Side-chain replacements in a nanobody against Sm D2

The nanobody covered a patch of beta strands on small nuclear ribonucleoprotein Sm D2 from Brassicaceae, where hydrophobic side chains lay among polar and charged ones. Nothing was tested at the bench: all structures and effects on binding were a model's predictions.

Target sequence: MSKPMEEDTNQGKTEEEEFNTGPLSVLMMSVKNNTQVLINCRNNRKLLGRVRAFDRHCNMVLENVREMWTEVPKTGKGKKKALPVNRDRFISKMFLRGDSVIIVLRNPK

Starting nanobody: QLQLVESGGGLVQAGGSMRLSCAASRNILPVELGWHRQAPGKQRELVAKIVLGLATYADSVKGRFTISRDNTKNTVYLQMNSLKVEDTAVYYCAAYDYDDDNDYWGQGTQVTVSS

Modelled complex:
Amino acid sequence: MSKPMEEDTNQGKTEEEEFNTGPLSVLMMSVKNNTQVLINCRNNRKLLGRVRAFDRHCNMVLENVREMWTEVPKTGKGKKKALPVNRDRFISKMFLRGDSVIIVLRNPK
Amino acid sequence: QLQLVESGGGLVQAGGSMRLSCAASRNILPVELGWHRQAPGKQRELVAKIVLGLATYADSVKGRFTISRDNTKNTVYLQMNSLKVEDTAVYYCAAYDYDDDNDYWGQGTQVTVSS
């Protein structure tokens, strides 16, 4: 069962109200509604997935994640520029540190 | 490797309370921690688990047991209230570490609830 954010040592009624209305509400809605969010990360990776758990520091456990990025392949030819390639992979579950998160978008299209 | 050491078990009267502790040998932030139990002649069953701000419980213990964690001490706790004879079991601390994709188990601690 997904529950509003609860710290290990704290009785969090005030914290729960903050998560329902404050800037972390996008994460709470994903937990409550089992909906996808799009997360831009500092390593130029985008994560599309569902939030199973989070805390006030934006540490997260994510499920059914599509990780997406663009890279320029190494060619071994010093002067030739390779064209960018879109990459992705699927991750069934993962832990994401909050300090890697830049922006979270709900229900992307 | 992640080492898990349980403590706090023992004998308690029905209706009483007991708190179990599980100390981990390293940082538990990316770790899902939980308690399982095995009564004599029964299969091991999940009692409670916690990751970040999410705790979940078996139906048989909801409202009576509370799992919590202290990240600064790398410790997870199980507060057991309103204990029943049927709670008698060996309780095991278990962990799944998202960073290394491995499961870990403690050696277990006996809880005996007497009438």

Residues were numbered sequentially along each chain, without an antibody scheme. At the start, binder L29 and P30 in CDR1 rested on target F95. In CDR2, L52 nestled among target A53, F54, N59, M60 and F95, while L54 touched target A53. In CDR3, Y96 met target K93, and Y98 lay across target V61, K93, M94 and F95. Every replacement was in the binder, and each mutant was made from, and compared with, the best design so far.

The first mutant, L52Y+L54I+Y98I, was far less likely to bind, by the model. It had no reliable pose. Enlarging binder L52 while shrinking Y98 may have spoiled the fit around target F95, but the replacements could not be judged separately.

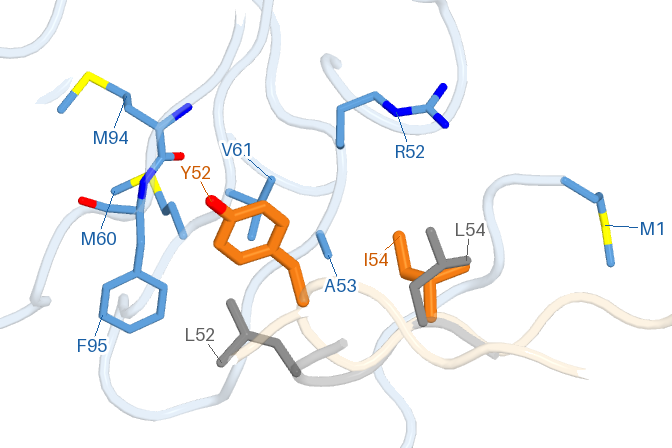
L52Y and L54I overlaid on the earlier pose, with old side chains gray, new ones orange, and target residues including A53, M60 and F95 blue. In every panel, a dashed line is a polar contact in that particular model; the text follows the consensus of the predictions, so the two can differ.

L29Y+L54E+A55R was expected to reduce affinity greatly. The binder leucines had touched target F95 and A53, whereas A55 had no stable partner. Added bulk or charge might have been responsible, though the pose was too uncertain to tell.

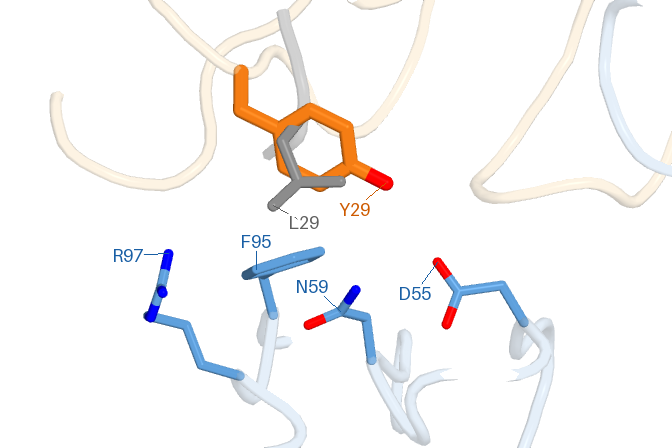
L29Y overlaid on the earlier pose, near target N59, F95 and R97.

G53A was expected to enhance affinity and was carried forward. The glycine had only grazed target F54. The alanine formed a backbone-to-backbone hydrogen bond with it and rested against target F19 and D55, while binder L54 gained contact with target V31. Alanine restricts the backbone more than glycine does, so it probably steadied the loop against the strand as well as adding a methyl group for packing.

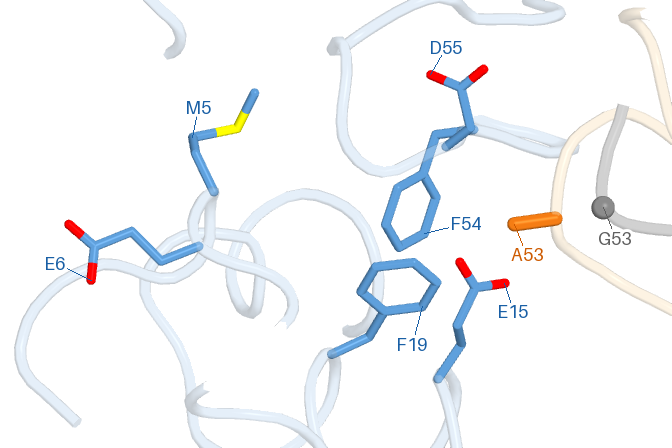
G53A with target E15, F19, F54 and D55.

By the model, L52I+L54V+Y96T made binding much less likely. Binder L52 and L54 had sat around target A53 and F54, with Y96 only brushing target K93, and the mutant could not be placed reliably. All the new residues branch close to the backbone, which may have hindered that packing.

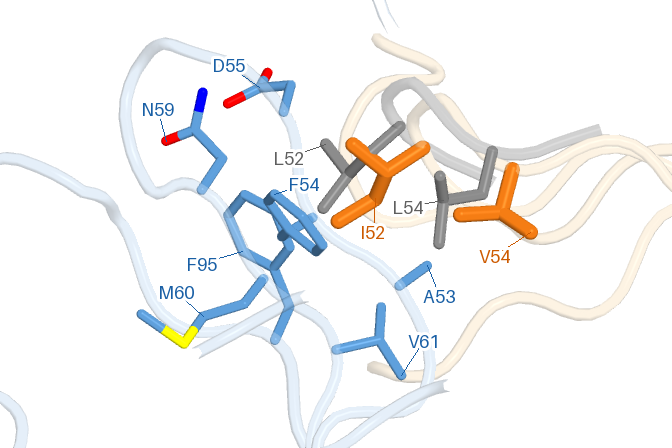
L52I and L54V with target A53, F54, M60 and F95.

L54W was expected to reduce affinity. The leucine had touched target V31, A53 and F54. In a different pose, the tryptophan met target K46, M68, W69, T70 and N86 and hydrogen-bonded to the backbone of R87. The large ring perhaps fitted poorly at the original site, and its new contacts elsewhere did not make a better design.

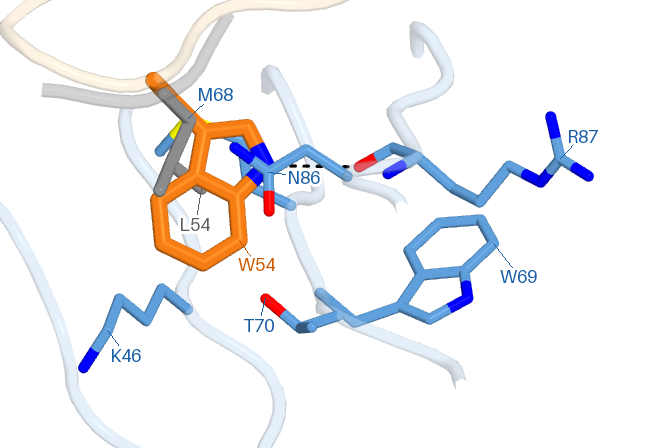
L54W with the old binder overlaid on the new pose, near target M68, W69 and R87.

The mutant L52T+A53N+Y98M was much less likely to bind in the model. No dependable pose emerged. It altered the binder's main packing residues together with the alanine lying against the target strand, so the loss had several possible sources.

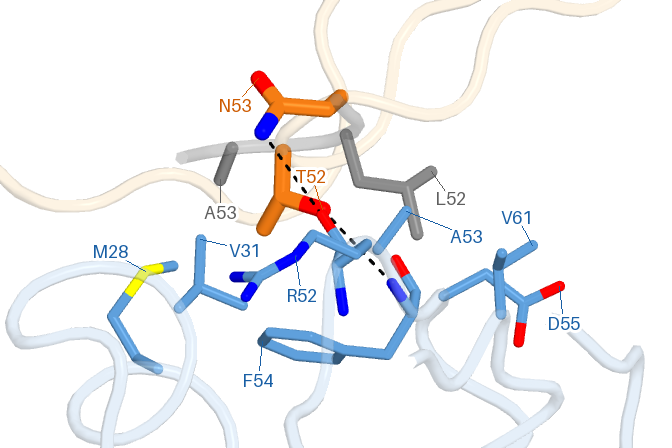
L52T and A53N with target V31, A53, F54 and D55.

L52N alone was expected to reduce affinity sharply. The leucine had been surrounded by target A53, F54, D55, N59, M60 and F95, and the mutant lacked a trustworthy pose. Asparagine is close to leucine in size, but its amide is costly to bury without hydrogen-bond partners, which suggested that this site needed a nonpolar side chain.

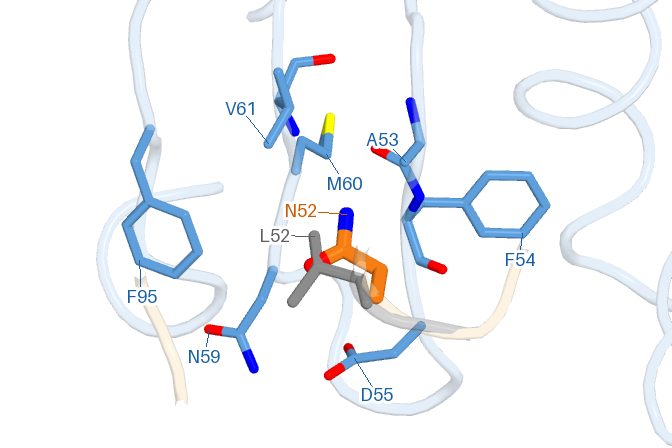
L52N overlaid on the earlier pose, among target F54, M60 and F95.

With P30L+L52I+Y98V, the model made binding far less likely. Each original binder residue had touched target F95, and the mutant's placement was uncertain. All the replacements were hydrophobic, so shape apparently mattered here as well as oiliness.

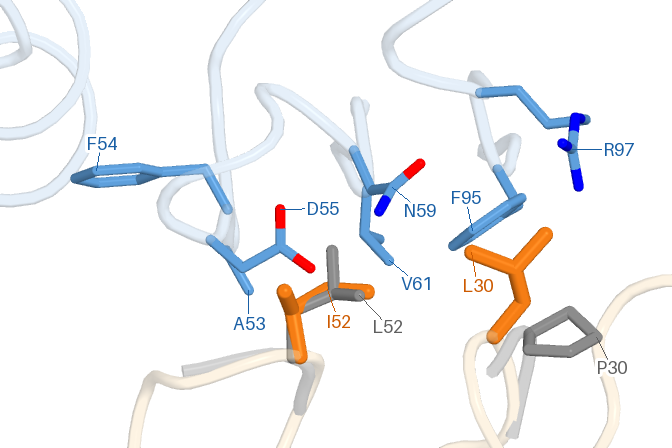
L52I and P30L overlaid on the earlier pose, near target F54, F95 and R97.

L54R+T56D+Y96H was more likely to bind, by the model, and became the best design so far. Binder R54 kept the leucine's contact with target A53, gave up those with V31 and F54, and hydrogen-bonded to the backbone of target R52, at the price of bringing like charges close. Binder D56 formed a salt bridge with target R52 where threonine had no stable partner, perhaps offsetting that repulsion. H96 only brushed target K93, as tyrosine had, and binder V51 lost its packing against target A53. The gain plausibly arose around target R52, but no single replacement could be credited.

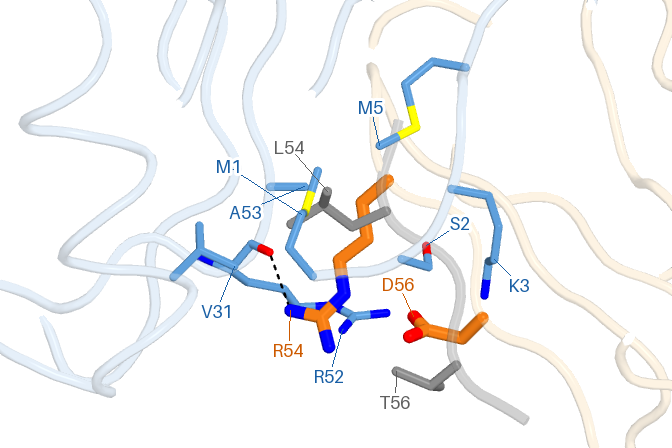
L54R and T56D with target V31, R52 and A53.

A large reduction in affinity was expected from R54D+A55S+H96E. Its pose was unresolved. Aspartate lacks the reach and donor groups of the arginine that had bonded to the backbone of target R52, which may have mattered, although the other replacements could also have contributed. Adding acids near target R52 and K93 was evidently no guarantee of improvement.

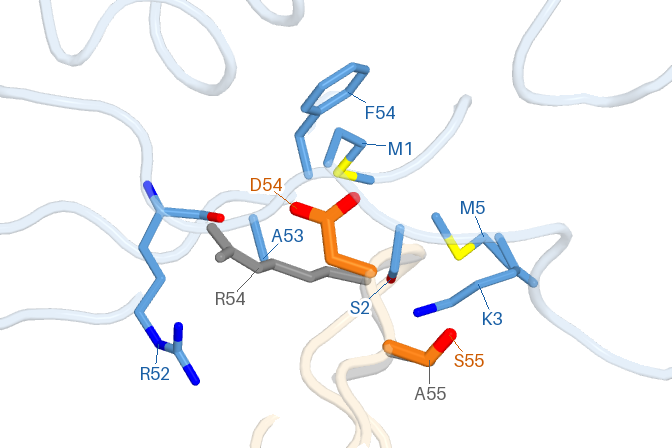
R54D and A55S overlaid on the earlier pose, near target R52, A53 and F54.

V51I+A55T+H96Y was expected to enhance affinity, and all three replacements were kept. Binder V51 had only skimmed target R52, A53 and V61, whereas the longer isoleucine settled against A53 and V61. The restored Y96 leaned on target K93 more fully than histidine had, and position 55 still had no stable partner. Closer packing at 51, 96 or both was the likely explanation.

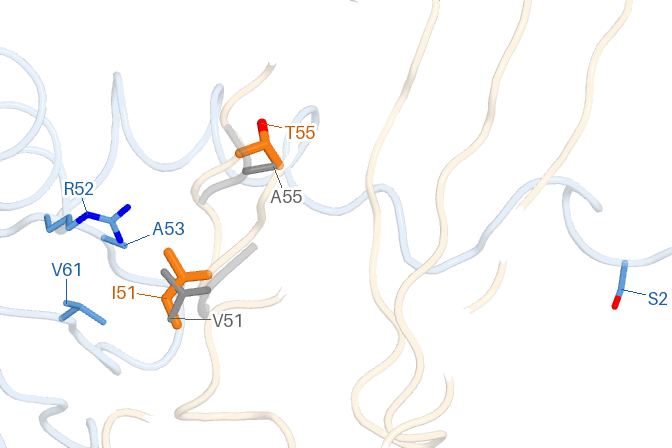
V51I and A55T with target R52, A53 and V61.

Y98D left the nanobody far less likely to bind, by the model. The tyrosine had covered target V61, K93, M94 and F95, and no reliable pose remained without it. A short, charged side chain probably could not cover this largely nonpolar surface, even with a lysine nearby.

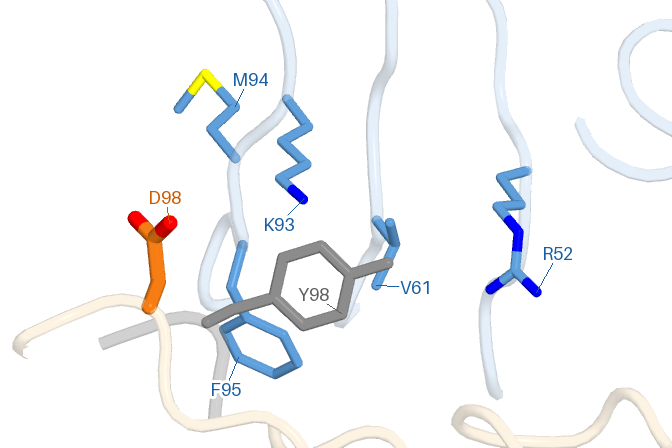
Y98D overlaid on the earlier pose, near target V61, K93, M94 and F95.

Y98N was expected to reduce affinity greatly. Its placement was also uncertain. Because asparagine is neutral, charge alone could not explain both results at binder position 98, and loss of the broad aromatic ring was the simpler inference.

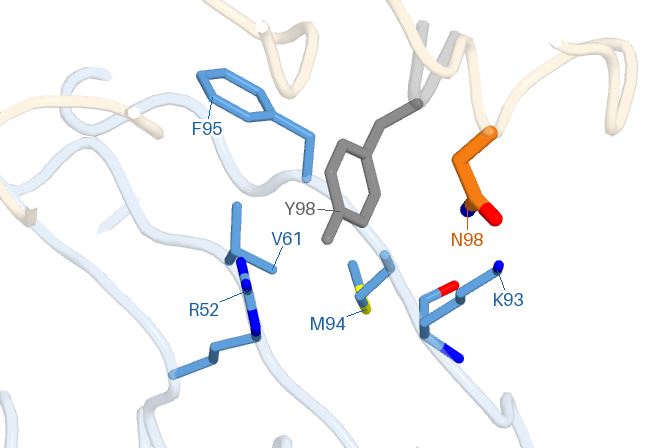
Y98N overlaid on the earlier pose, beside target V61, K93, M94 and F95.

The model judged L52I+R54W+D56Q much less likely to bind. The pose changed, and binder I52 held no stable contact in place of the leucine's extensive packing. W54 lay against target K46, M68, W69, T70 and N86, away from the arginine's partners, target R52 and A53. Binder D56 had by then only grazed target R52, and Q56 grazed target N86 and D88. The resemblance to L54W suggested that tryptophan drove the move.

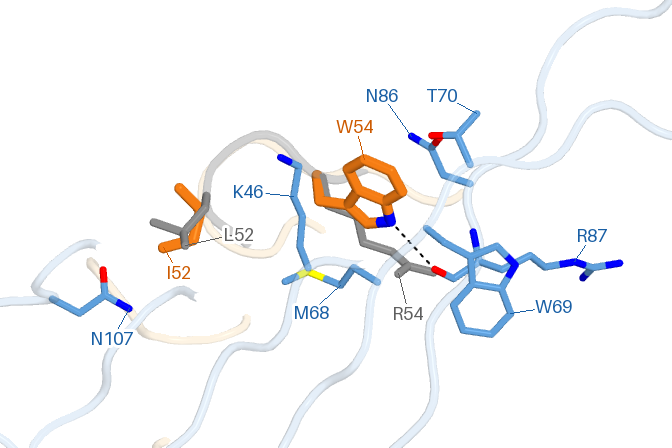
L52I and R54W with the old binder overlaid on the new pose, near target K46, W69 and N86.

L29Y by itself was expected to reduce affinity steeply. The leucine had fitted against target N59 and F95, and the mutant could not be positioned with confidence. The rigid ring may have been too large there, which could also have contributed to the result for L29Y+L54E+A55R.

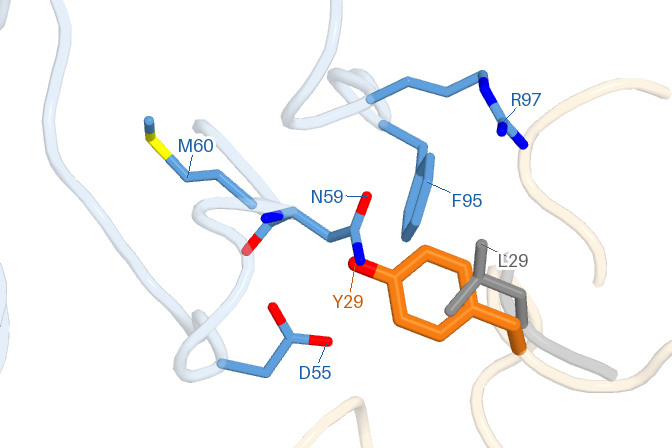
L29Y overlaid on the earlier pose, near target N59, M60 and F95.

For L52G+A53L+R54Y, modelled binding was far less likely. No dependable pose was found. Glycine removed the side chain that had reached target M60 and F95, while larger or stiffer neighbors may have crowded the loop against the strand, but these effects were inseparable.

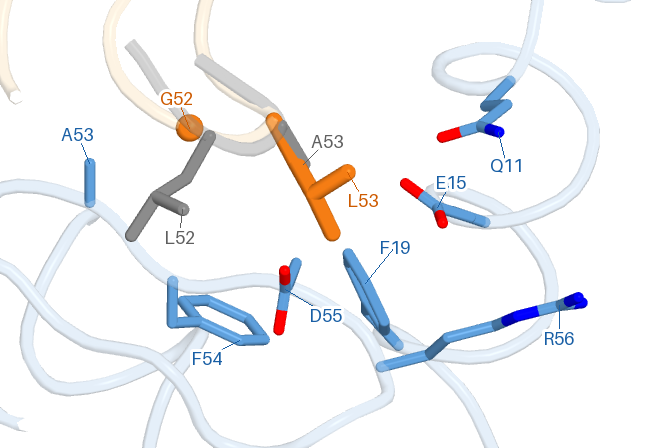
L52G and A53L overlaid on the earlier pose, near target F19, F54 and D55.

R54Q was expected to reduce affinity. Glutamine still touched target A53, but hydrogen-bonded to the backbone of target F54 instead of R52 and no longer lay against R52. Although the like-charge pairing disappeared, the arginine's contacts seemed to have been worth more than the repulsion cost.

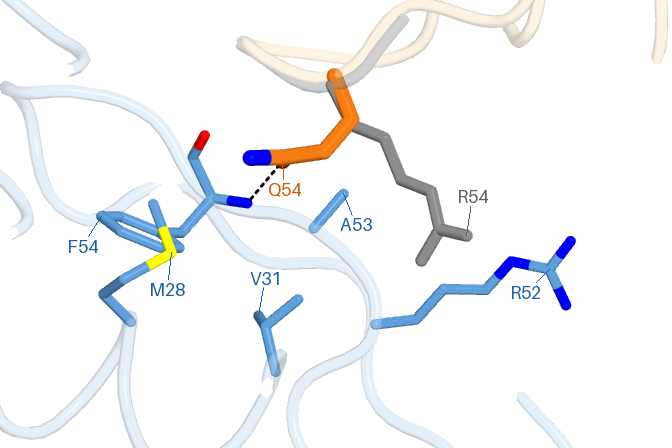
R54Q with target R52, A53 and F54.

P30W made binding much less likely, by the model. The proline had rested on target F95, and the mutant's pose was unresolved. Tryptophan adds considerable bulk and releases proline's backbone constraint, either of which could have disturbed CDR1.

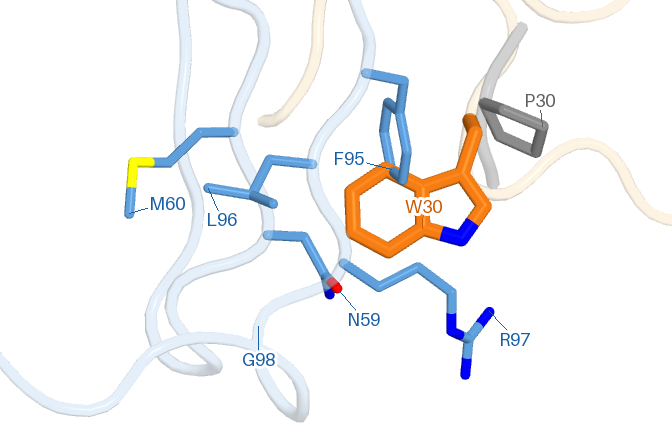
P30W overlaid on the earlier pose, near target N59, F95 and R97.

I51R+R54Y+Y98H was expected to reduce affinity greatly. It gave no reliable pose. It put a charge where isoleucine had met target A53 and V61, removed the arginine beside target R52, and made the ring at binder position 98 smaller and more polar. Any of these could have contributed.

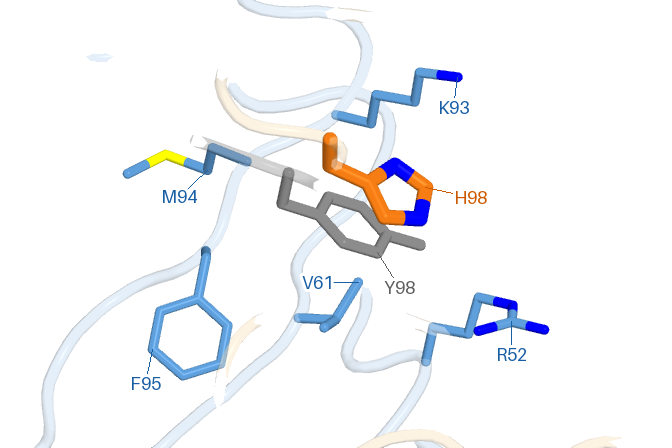
Y98H overlaid on the earlier pose, near target V61, K93 and F95.

The best design overall carried V51I+G53A+L54R+A55T+T56D, with position 96 returned to tyrosine. By the model, it was far more likely to bind than the start, and its interface was predicted with confidence.

Final nanobody: QLQLVESGGGLVQAGGSMRLSCAASRNILPVELGWHRQAPGKQRELVAKIILARTDYADSVKGRFTISRDNTKNTVYLQMNSLKVEDTAVYYCAAYDYDDDNDYWGQGTQVTVSS

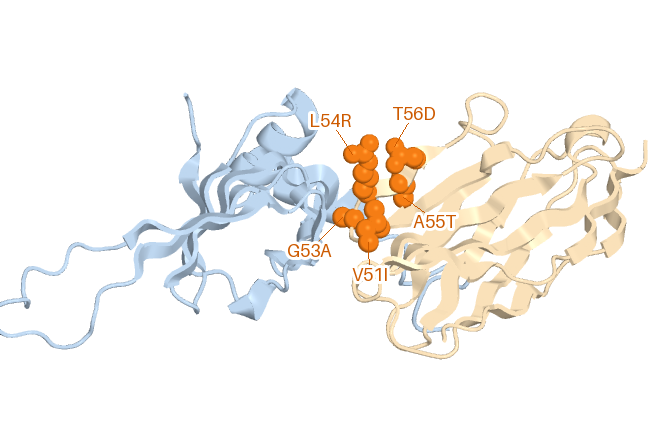
The whole final complex, with the target pale blue, the binder pale orange, and side chains that differ from the start as orange spheres.

The predictions favored a closely fitted, largely nonpolar cluster around target F95: leucine at binder position 52, tyrosine at 98, and leucine and proline at 29 and 30. Beside it, they favored alanine over glycine at binder position 53, with its backbone bonded to target F54, and arginine over glutamine at 54, reaching the backbone of target R52.

Isoleucine at binder position 51 and tyrosine at 96 extended the packing over target V61 and K93, although they, like T55 and D56, improved the design only as parts of combined mutants. In the final complex, target R52 formed its salt bridge with binder E32 rather than D56 and also lay near the like charge of binder K49. Neither E32 nor K49 was varied.

The predictions argued against small polar side chains at binder positions 52 and 98, bulky aromatics at 29 and 30, and tryptophan at 54. Acids at 54 and other hydrophobic shapes at 52 and 98 also fared poorly, but were tried only alongside other replacements.